Client: The target is 3-oxoacyl-[acyl-carrier protein] reductase from Bacillales incertae sedis.

Target sequence: MQQLILLTGASGGIGEALVEELAGYGDMILQGRNIARLEALAAVVEKVSGGASRAQIWAQDLADLVTLRRYLSSLPPASVFIHAAGQPLYAPFLKTEEKDWDALFKVHVKSAYLIIQKLLPHMLSRRYGRIIFVSSLWAQVGAAGEVAYAAAKGAINALVRSLGQELSGTGITVNAVAPGAVATRMVDHYLEADARQSLVEKIPAGRLAQPSEVAHLIRFLVEQSSDYLTGEIIGMSGGLH

Starting binder: ESEFDRLARLLMDSMKMSFEQGNKVAALMKFIDWVFSLDDDEEEELEKFVEDNKEELKKDFPGVDLQEFLKEVKKAK

A model of the two together, with the target as the first chain:
């Protein structure tokens, strides 16, 4: 086991695909809020890797910064950090309460800042690290009813660009993967023909991304990418951008 | 009203904004993205929320059966 991978948001759809894709590359720390779900994913790591990888679970609400800081004092020195944690917040702007705004920023942005500050000294001493955010291209375009969520993803993109520049030449890369809408066949089932045609017209590939496609790109960033590839927001939009 | 139900209602209000602007696709994509972020317990809470509010949701989202749509989104997860 040459690498330790910290994955936040492991129990979400992208997070589960990442567990399946990355098992066998290294040991994993799996963060989420549901301990039973995390235990099931830990078993998947061992099964898919044929026992070559082990997983630890980290059952934590990342909006609880007091408990987060306490845990960080004993966080093992991971060389790969994948931040996929955080639910979207969809709300009219006038109905977006400060507590919801703050919780969103704590999970998506501030928790990542605290974790990276903890991991970075070890990555620097090794002259190797892979810091990867899961962003959202759809949310970054912006629409009514998603102001706070778009703001948090914009902050992540700015962090990636600036930190990627700061760490250039150190062997540590900082990138985001920004998928468009992630696929379901049910969008076709529930949309009238004219609404479905409108979706196809906006996405040149005529379909949404699968979670496994996003996970495969992240595997490339972890396992194969050059340290010249840093500070990038990498869209997976089916040609939308 | 539970915290989950409050957040689910905010989602429905946001989707309604998209629907009223003629952007049914954006509304349904918000729903998909949110459901993909839920764990199994929260998915069950959403199923209950949609059932408990089914008449209001039919009125707010004509031509969309959110109960049926949720079942299909869960299958895709």

Consultant: All structures and outcomes here are computed, not measured.

Client: The first trial changes the binder's aspartate 13 to asparagine, serine 37 to threonine and glutamate 68 to glycine. The originals touch target Lys95, Gln87 and Tyr190, respectively. Before I order it, does it hurt predicted binding?

Consultant: Yes, badly. No reliable pose emerges. Losing Asp13's salt bridge or loosening a helix with glycine could contribute.

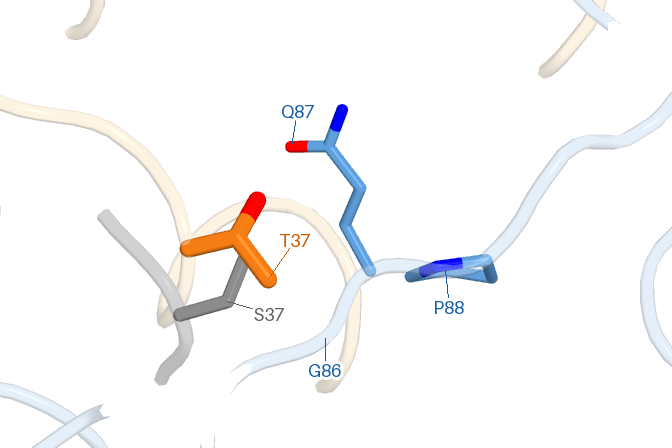
Serine 37 to threonine near target Gln87 and Pro88, with the old side chain gray, the new orange and target residues blue. Throughout, dashed lines are the polar contacts of just the one model drawn; the text goes by what most predictions agree on, which may be fewer bonds.

Client: Take aspartate 13 to glutamate and valine 25 to glutamine. Asp13 pairs with target Lys95; Val25 meets target Ala195 and Leu199. Improvement or liability?

Consultant: A predicted improvement, and our new reference. Glu13 keeps the salt bridge and adds packing against Lys95, plausibly through its greater reach. Gln25 meets target Val187, and binder Ala26 and Met29 gain target Trp138. Either swap could be responsible.

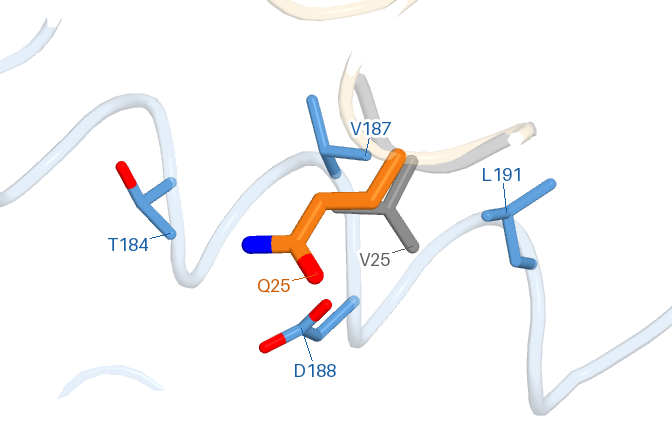
Valine 25 to glutamine near target Val187 and Asp188.

Client: Do aspartate 39 to tyrosine and aspartate 41 to alanine cost us anything? Asp39 grazes target Ser11 and Arg37, while Asp41 salt-bridges that arginine.

Consultant: Yes, predicted binding falls sharply, with no credible pose. Removing two negative charges beside the arginine is a plausible cause.

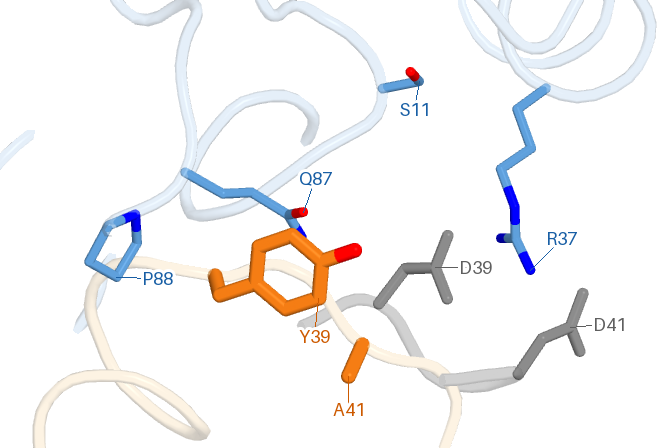
Aspartate 39 to tyrosine and aspartate 41 to alanine near target Ser11 and Arg37.

Client: Gln25 rests on target Val187, and Phe36 on target Leu208. True or false: glutamine 25 to leucine with phenylalanine 36 to tyrosine would outperform the reference.

Consultant: False, it is predicted to underperform. Leu25 reaches target Leu199, Lys202 and Ile203, and Tyr36 meets target Pro211. But binder Ser37 loses its backbone hydrogen bond to target Gln87, so the new packing may compromise the fit elsewhere.

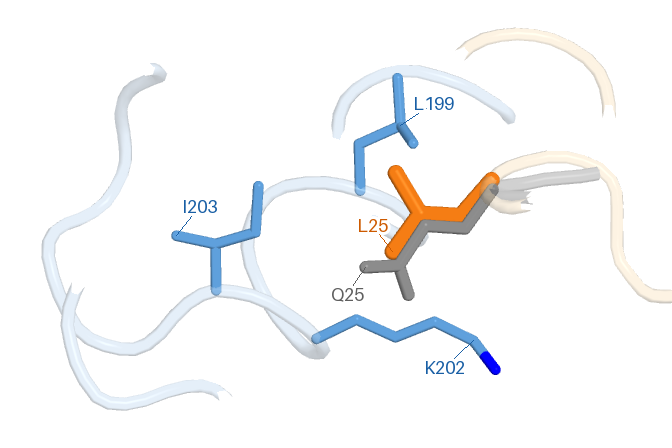
Glutamine 25 to leucine near target Leu199, Lys202 and Ile203.

Client: Would arginine 6 to asparagine, alanine 26 to proline and phenylalanine 69 to methionine hurt? On the target, Arg6 pairs with Asp100, Ala26 touches Trp138, and Phe69 contacts Tyr190 and Leu199.

Consultant: Yes, predicted binding suffers severely, and the pose becomes uncertain. Proline may disrupt the binder's second helix, while asparagine cannot form a salt bridge.

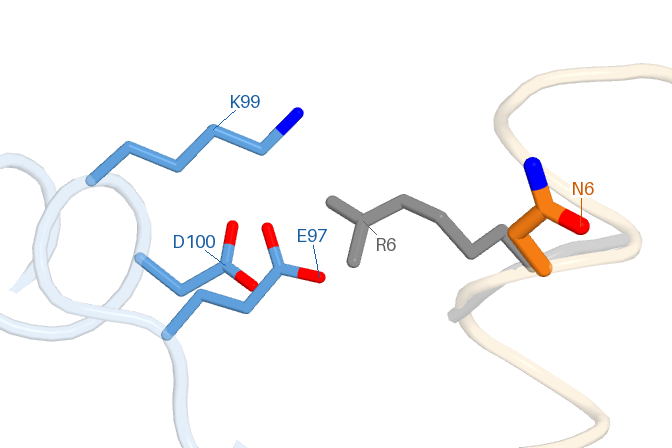
Arginine 6 to asparagine near target Glu97, Lys99 and Asp100.

Client: Do glutamine 21 to glutamate and glutamate 42 to arginine help or hinder? Gln21 brushes target Ala144; Glu42 hydrogen-bonds to target Gln87.

Consultant: They hinder predicted binding. Glu21 still brushes Ala144, but Arg42 finds no lasting partner. The binder shifts and its Ala26 leaves target Trp138. Either charge change might drive that.

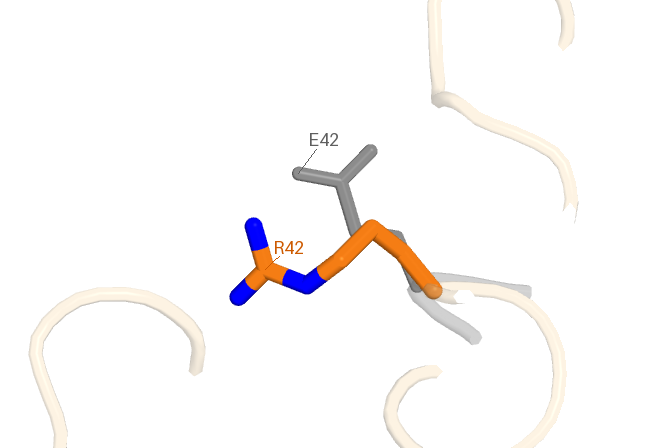
Glutamate 42 to arginine, with no target residue close enough to draw.

Client: Is there a price for glutamate 13 to histidine and aspartate 65 to glutamate? Glu13 contacts target Pro92 and Lys95; Asp65 skims target Tyr190.

Consultant: Yes, a steep predicted one. His13 keeps the packing but loses the salt bridge, probably the larger factor. Glu65 gains a backbone hydrogen bond to Tyr190, which fails to compensate.

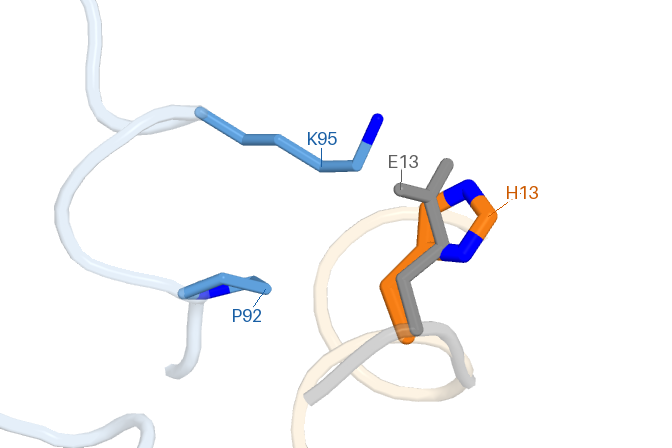
Glutamate 13 to histidine near target Pro92 and Lys95.

Client: Leu10 touches target Ala91, Leu28 contacts target Val187, Tyr190 and Leu191, and Glu68 has no steady partner. True or false: leucine 10 to tryptophan, leucine 28 to tyrosine and glutamate 68 to tyrosine would beat the reference.

Consultant: False, the prediction is far worse. Trp10 spreads from target Leu89 to Asp100 and Tyr68 reaches Tyr190, but Tyr28 retains only Leu191. The bulky rings may spoil the fit despite adding contacts.

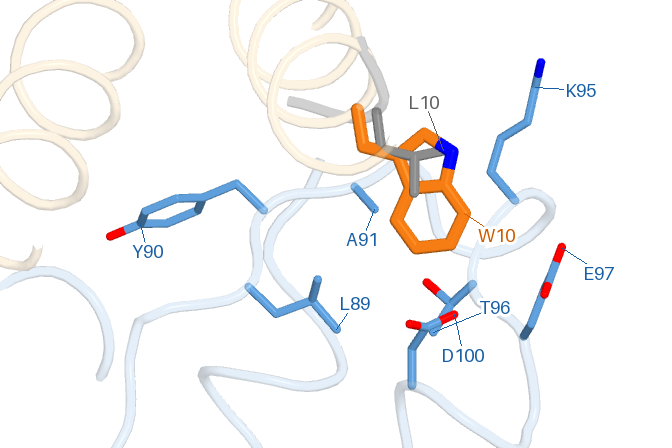
Leucine 10 to tryptophan near target Leu89, Ala91, Lys95 and Asp100.

Client: Before ordering phenylalanine 36 to leucine and glutamate 68 to leucine, should I expect harm? Phe36 lies against target Leu208; Glu68 is unengaged.

Consultant: Yes, predicted binding weakens. Leu36 meets target Thr184, and Leu68 hardly reaches target Tyr190. The pose moves, taking binder Ala26 and Met29 off target Trp138. Phenylalanine's shape may help seat that helix.

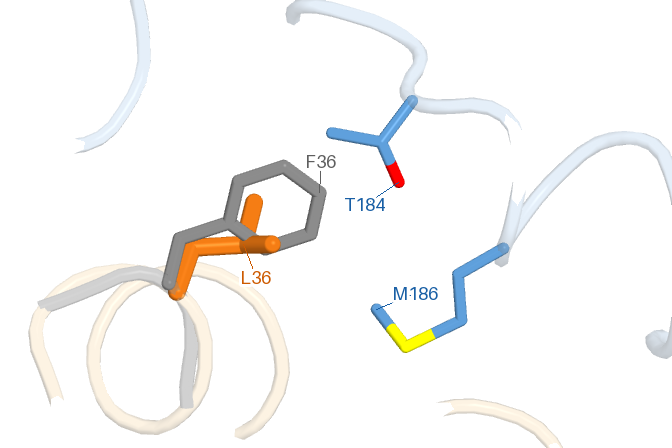
Phenylalanine 36 to leucine near target Thr184 and Met186.

Client: Are lysine 30 to phenylalanine and glutamate 42 to glutamine an asset or a liability? Lys30 touches target Tyr90 and hydrogen-bonds to target Ala144's backbone; Glu42 bonds to target Gln87.

Consultant: A predicted asset, so this becomes the reference. Phe30 nestles against target Tyr90, Trp138 and Ala143 through Glu146, while Gln42 only grazes Gln87. A ring probably suits this largely nonpolar patch better than a charge, though neither swap appears alone.

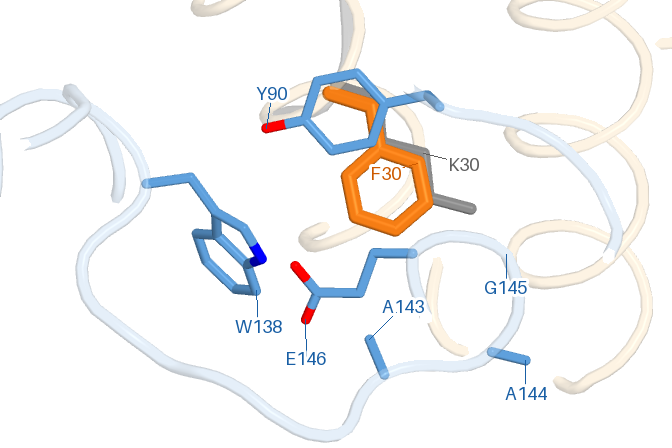
Lysine 30 to phenylalanine among target Tyr90, Trp138 and Ala143 through Glu146.

Client: Do leucine 10 to glutamine and serine 14 to alanine cost anything? Leu10 contacts target Ala91 and Lys95; Ser14 hydrogen-bonds to the backbones of target Ala91 and Gly145.

Consultant: Yes, predicted binding drops. Gln10 trades packing on Lys95 for a bond to its backbone. Ala14 keeps its packing without the hydrogen bonds. Either change could explain it.

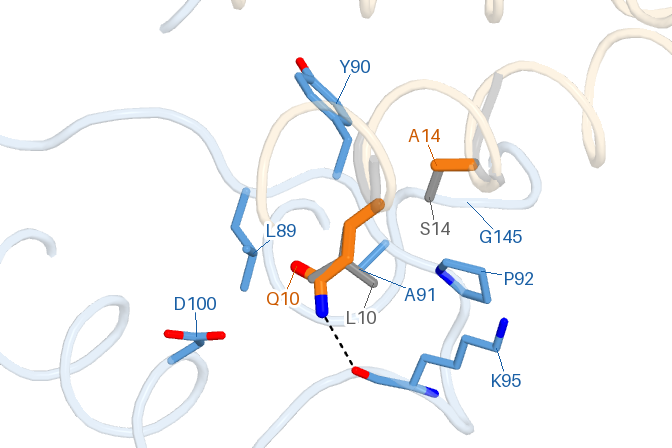
Leucine 10 to glutamine and serine 14 to alanine near target Ala91, Lys95 and Gly145.

Client: Glu13 pairs with target Lys95, and Met29 contacts target Trp138, Ala183, Thr184 and Val187. True or false: glutamate 13 to aspartate with methionine 29 to glutamate would come out ahead.

Consultant: False, it is predicted to fall far behind, without a dependable pose. The starting design accommodates Asp13, so I suspect the charge introduced into Met29's greasy surroundings.

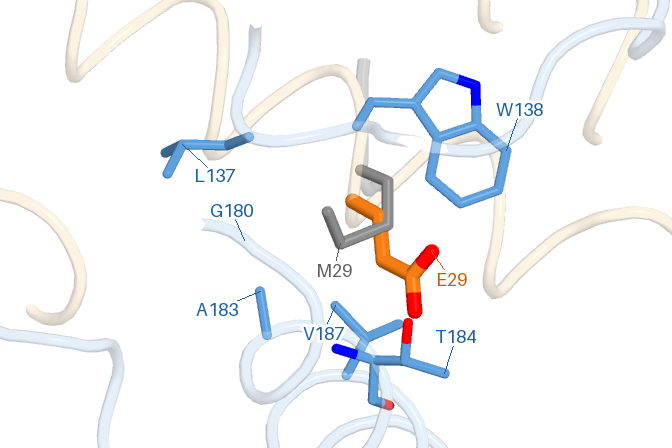
Methionine 29 to glutamate near target Trp138, Ala183, Thr184 and Val187.

Client: Would serine 14 to alanine, phenylalanine 19 to tryptophan and glutamate 72 to aspartate hurt? Ser14 bonds to target Ala91 and Gly145, Phe19 has no stable target contact, and Glu72 touches target Leu199.

Consultant: No, they help predicted binding and give us a new reference. Ala14 packs against target Tyr90, Ala91 and Gly145, Trp19 stays unengaged, and Asp72 skims target Tyr190. The contacts don't explain the gain. Serine's bonds look dispensable, which casts suspicion on Gln10 in the earlier pairing.

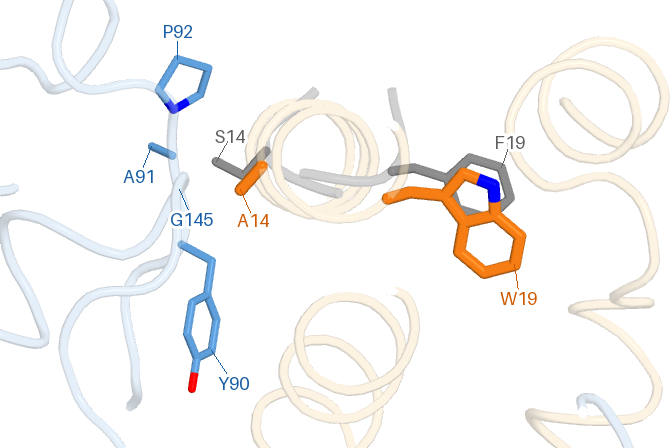
Serine 14 to alanine and phenylalanine 19 to tryptophan, with target Tyr90, Ala91 and Gly145.

Client: Do glutamine 25 to asparagine, glutamate 68 to glutamine and phenylalanine 69 to asparagine improve things or set us back? Gln25 now brushes target Trp138, Glu68 is free, and Phe69 rests on target Tyr190.

Consultant: They are a major predicted setback. Asn25 meets target Leu199, Gln68 stays free, and Asn69 bonds to the backbones of target His189 and Tyr190. The binder moves and its Leu28 leaves target Val187 and Leu191, suggesting those bonds poorly replace nonpolar packing.

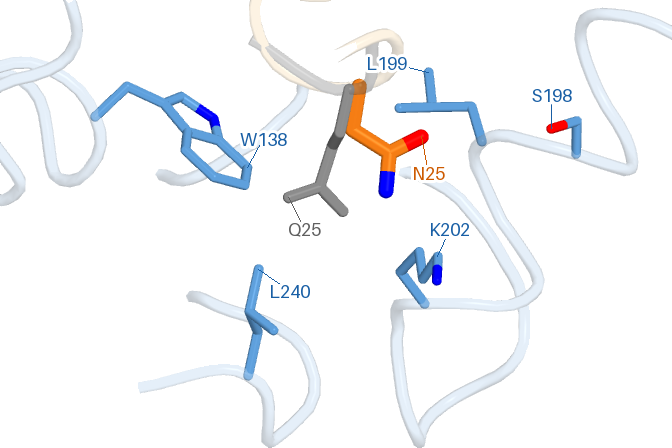
Glutamine 25 to asparagine near target Trp138 and Leu199.

Client: Do we lose anything with glutamine 42 to arginine and glutamate 68 to aspartate? Gln42 grazes target Gln87; Glu68 has no regular partner.

Consultant: No, predicted binding holds about level, and the reference stays. Neither new residue engages the target steadily, which probably explains the tolerance.

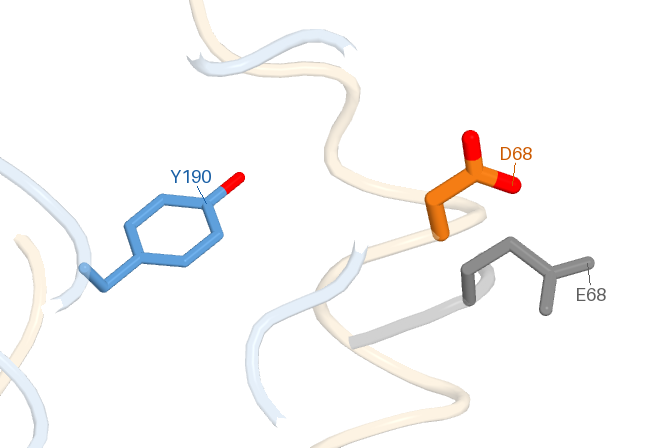
Glutamate 68 to aspartate near target Tyr190.

Client: Leu11 packs and backbone-bonds with target Tyr90, Ala26 touches target Trp138, and Glu68 remains free. True or false: leucine 11 to phenylalanine, alanine 26 to tyrosine and glutamate 68 to histidine would outperform the reference.

Consultant: False, it is predicted to do much worse. Phe11 and Tyr26 keep those partners, and His68 skims target Tyr190. However, binder Phe30 loses Trp138, and binder Asp33 loses target Pro88 and Leu137, possibly through crowding.

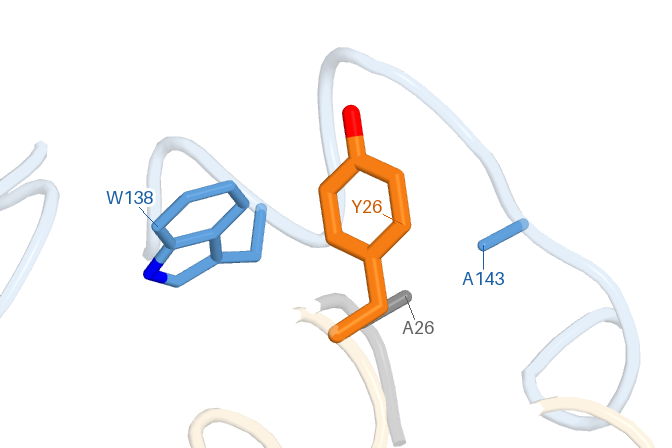
Alanine 26 to tyrosine near target Trp138 and Ala143.

Client: Which design is best overall?

Consultant: The one carrying Glu13, Ala14, Trp19, Gln25, Phe30, Gln42 and Asp72. It has a confidently modelled interface and is predicted to bind far better than the start.

Final sequence: ESEFDRLARLLMEAMKMSWEQGNKQAALMFFIDWVFSLDDDQEEELEKFVEDNKEELKKDFPGVDLQEFLKDVKKAK

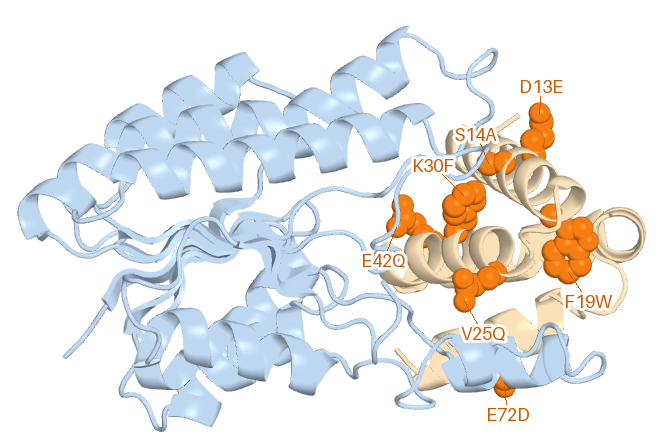
The whole final complex, target pale blue and binder pale orange, with changed side chains as orange spheres.

Client: What does this target want from a binder?

Consultant: The predictions favor nonpolar packing around target Tyr90, Trp138 and Val187: an aromatic ring at binder position 30, leucines at 11 and 28, methionine at 29, and small residues at 14 and 26. Binder Leu10, Phe36 and Phe69 also look worth keeping.

Around that core, they favor glutamate at 13 for target Lys95, arginine at 6 for target Glu97 and Asp100, and acidic residues near target Arg37. Binder Asp33 and Ser37 supply hydrogen bonds to target Tyr90 and Gln87, while positions 42 and 68 tolerate some polar substitutions.

They argue against charge at 29, helix-breaking residues, and extra bulk at 10, 11, 26 or 28. Since the swaps come in groups, these individual preferences remain inferences.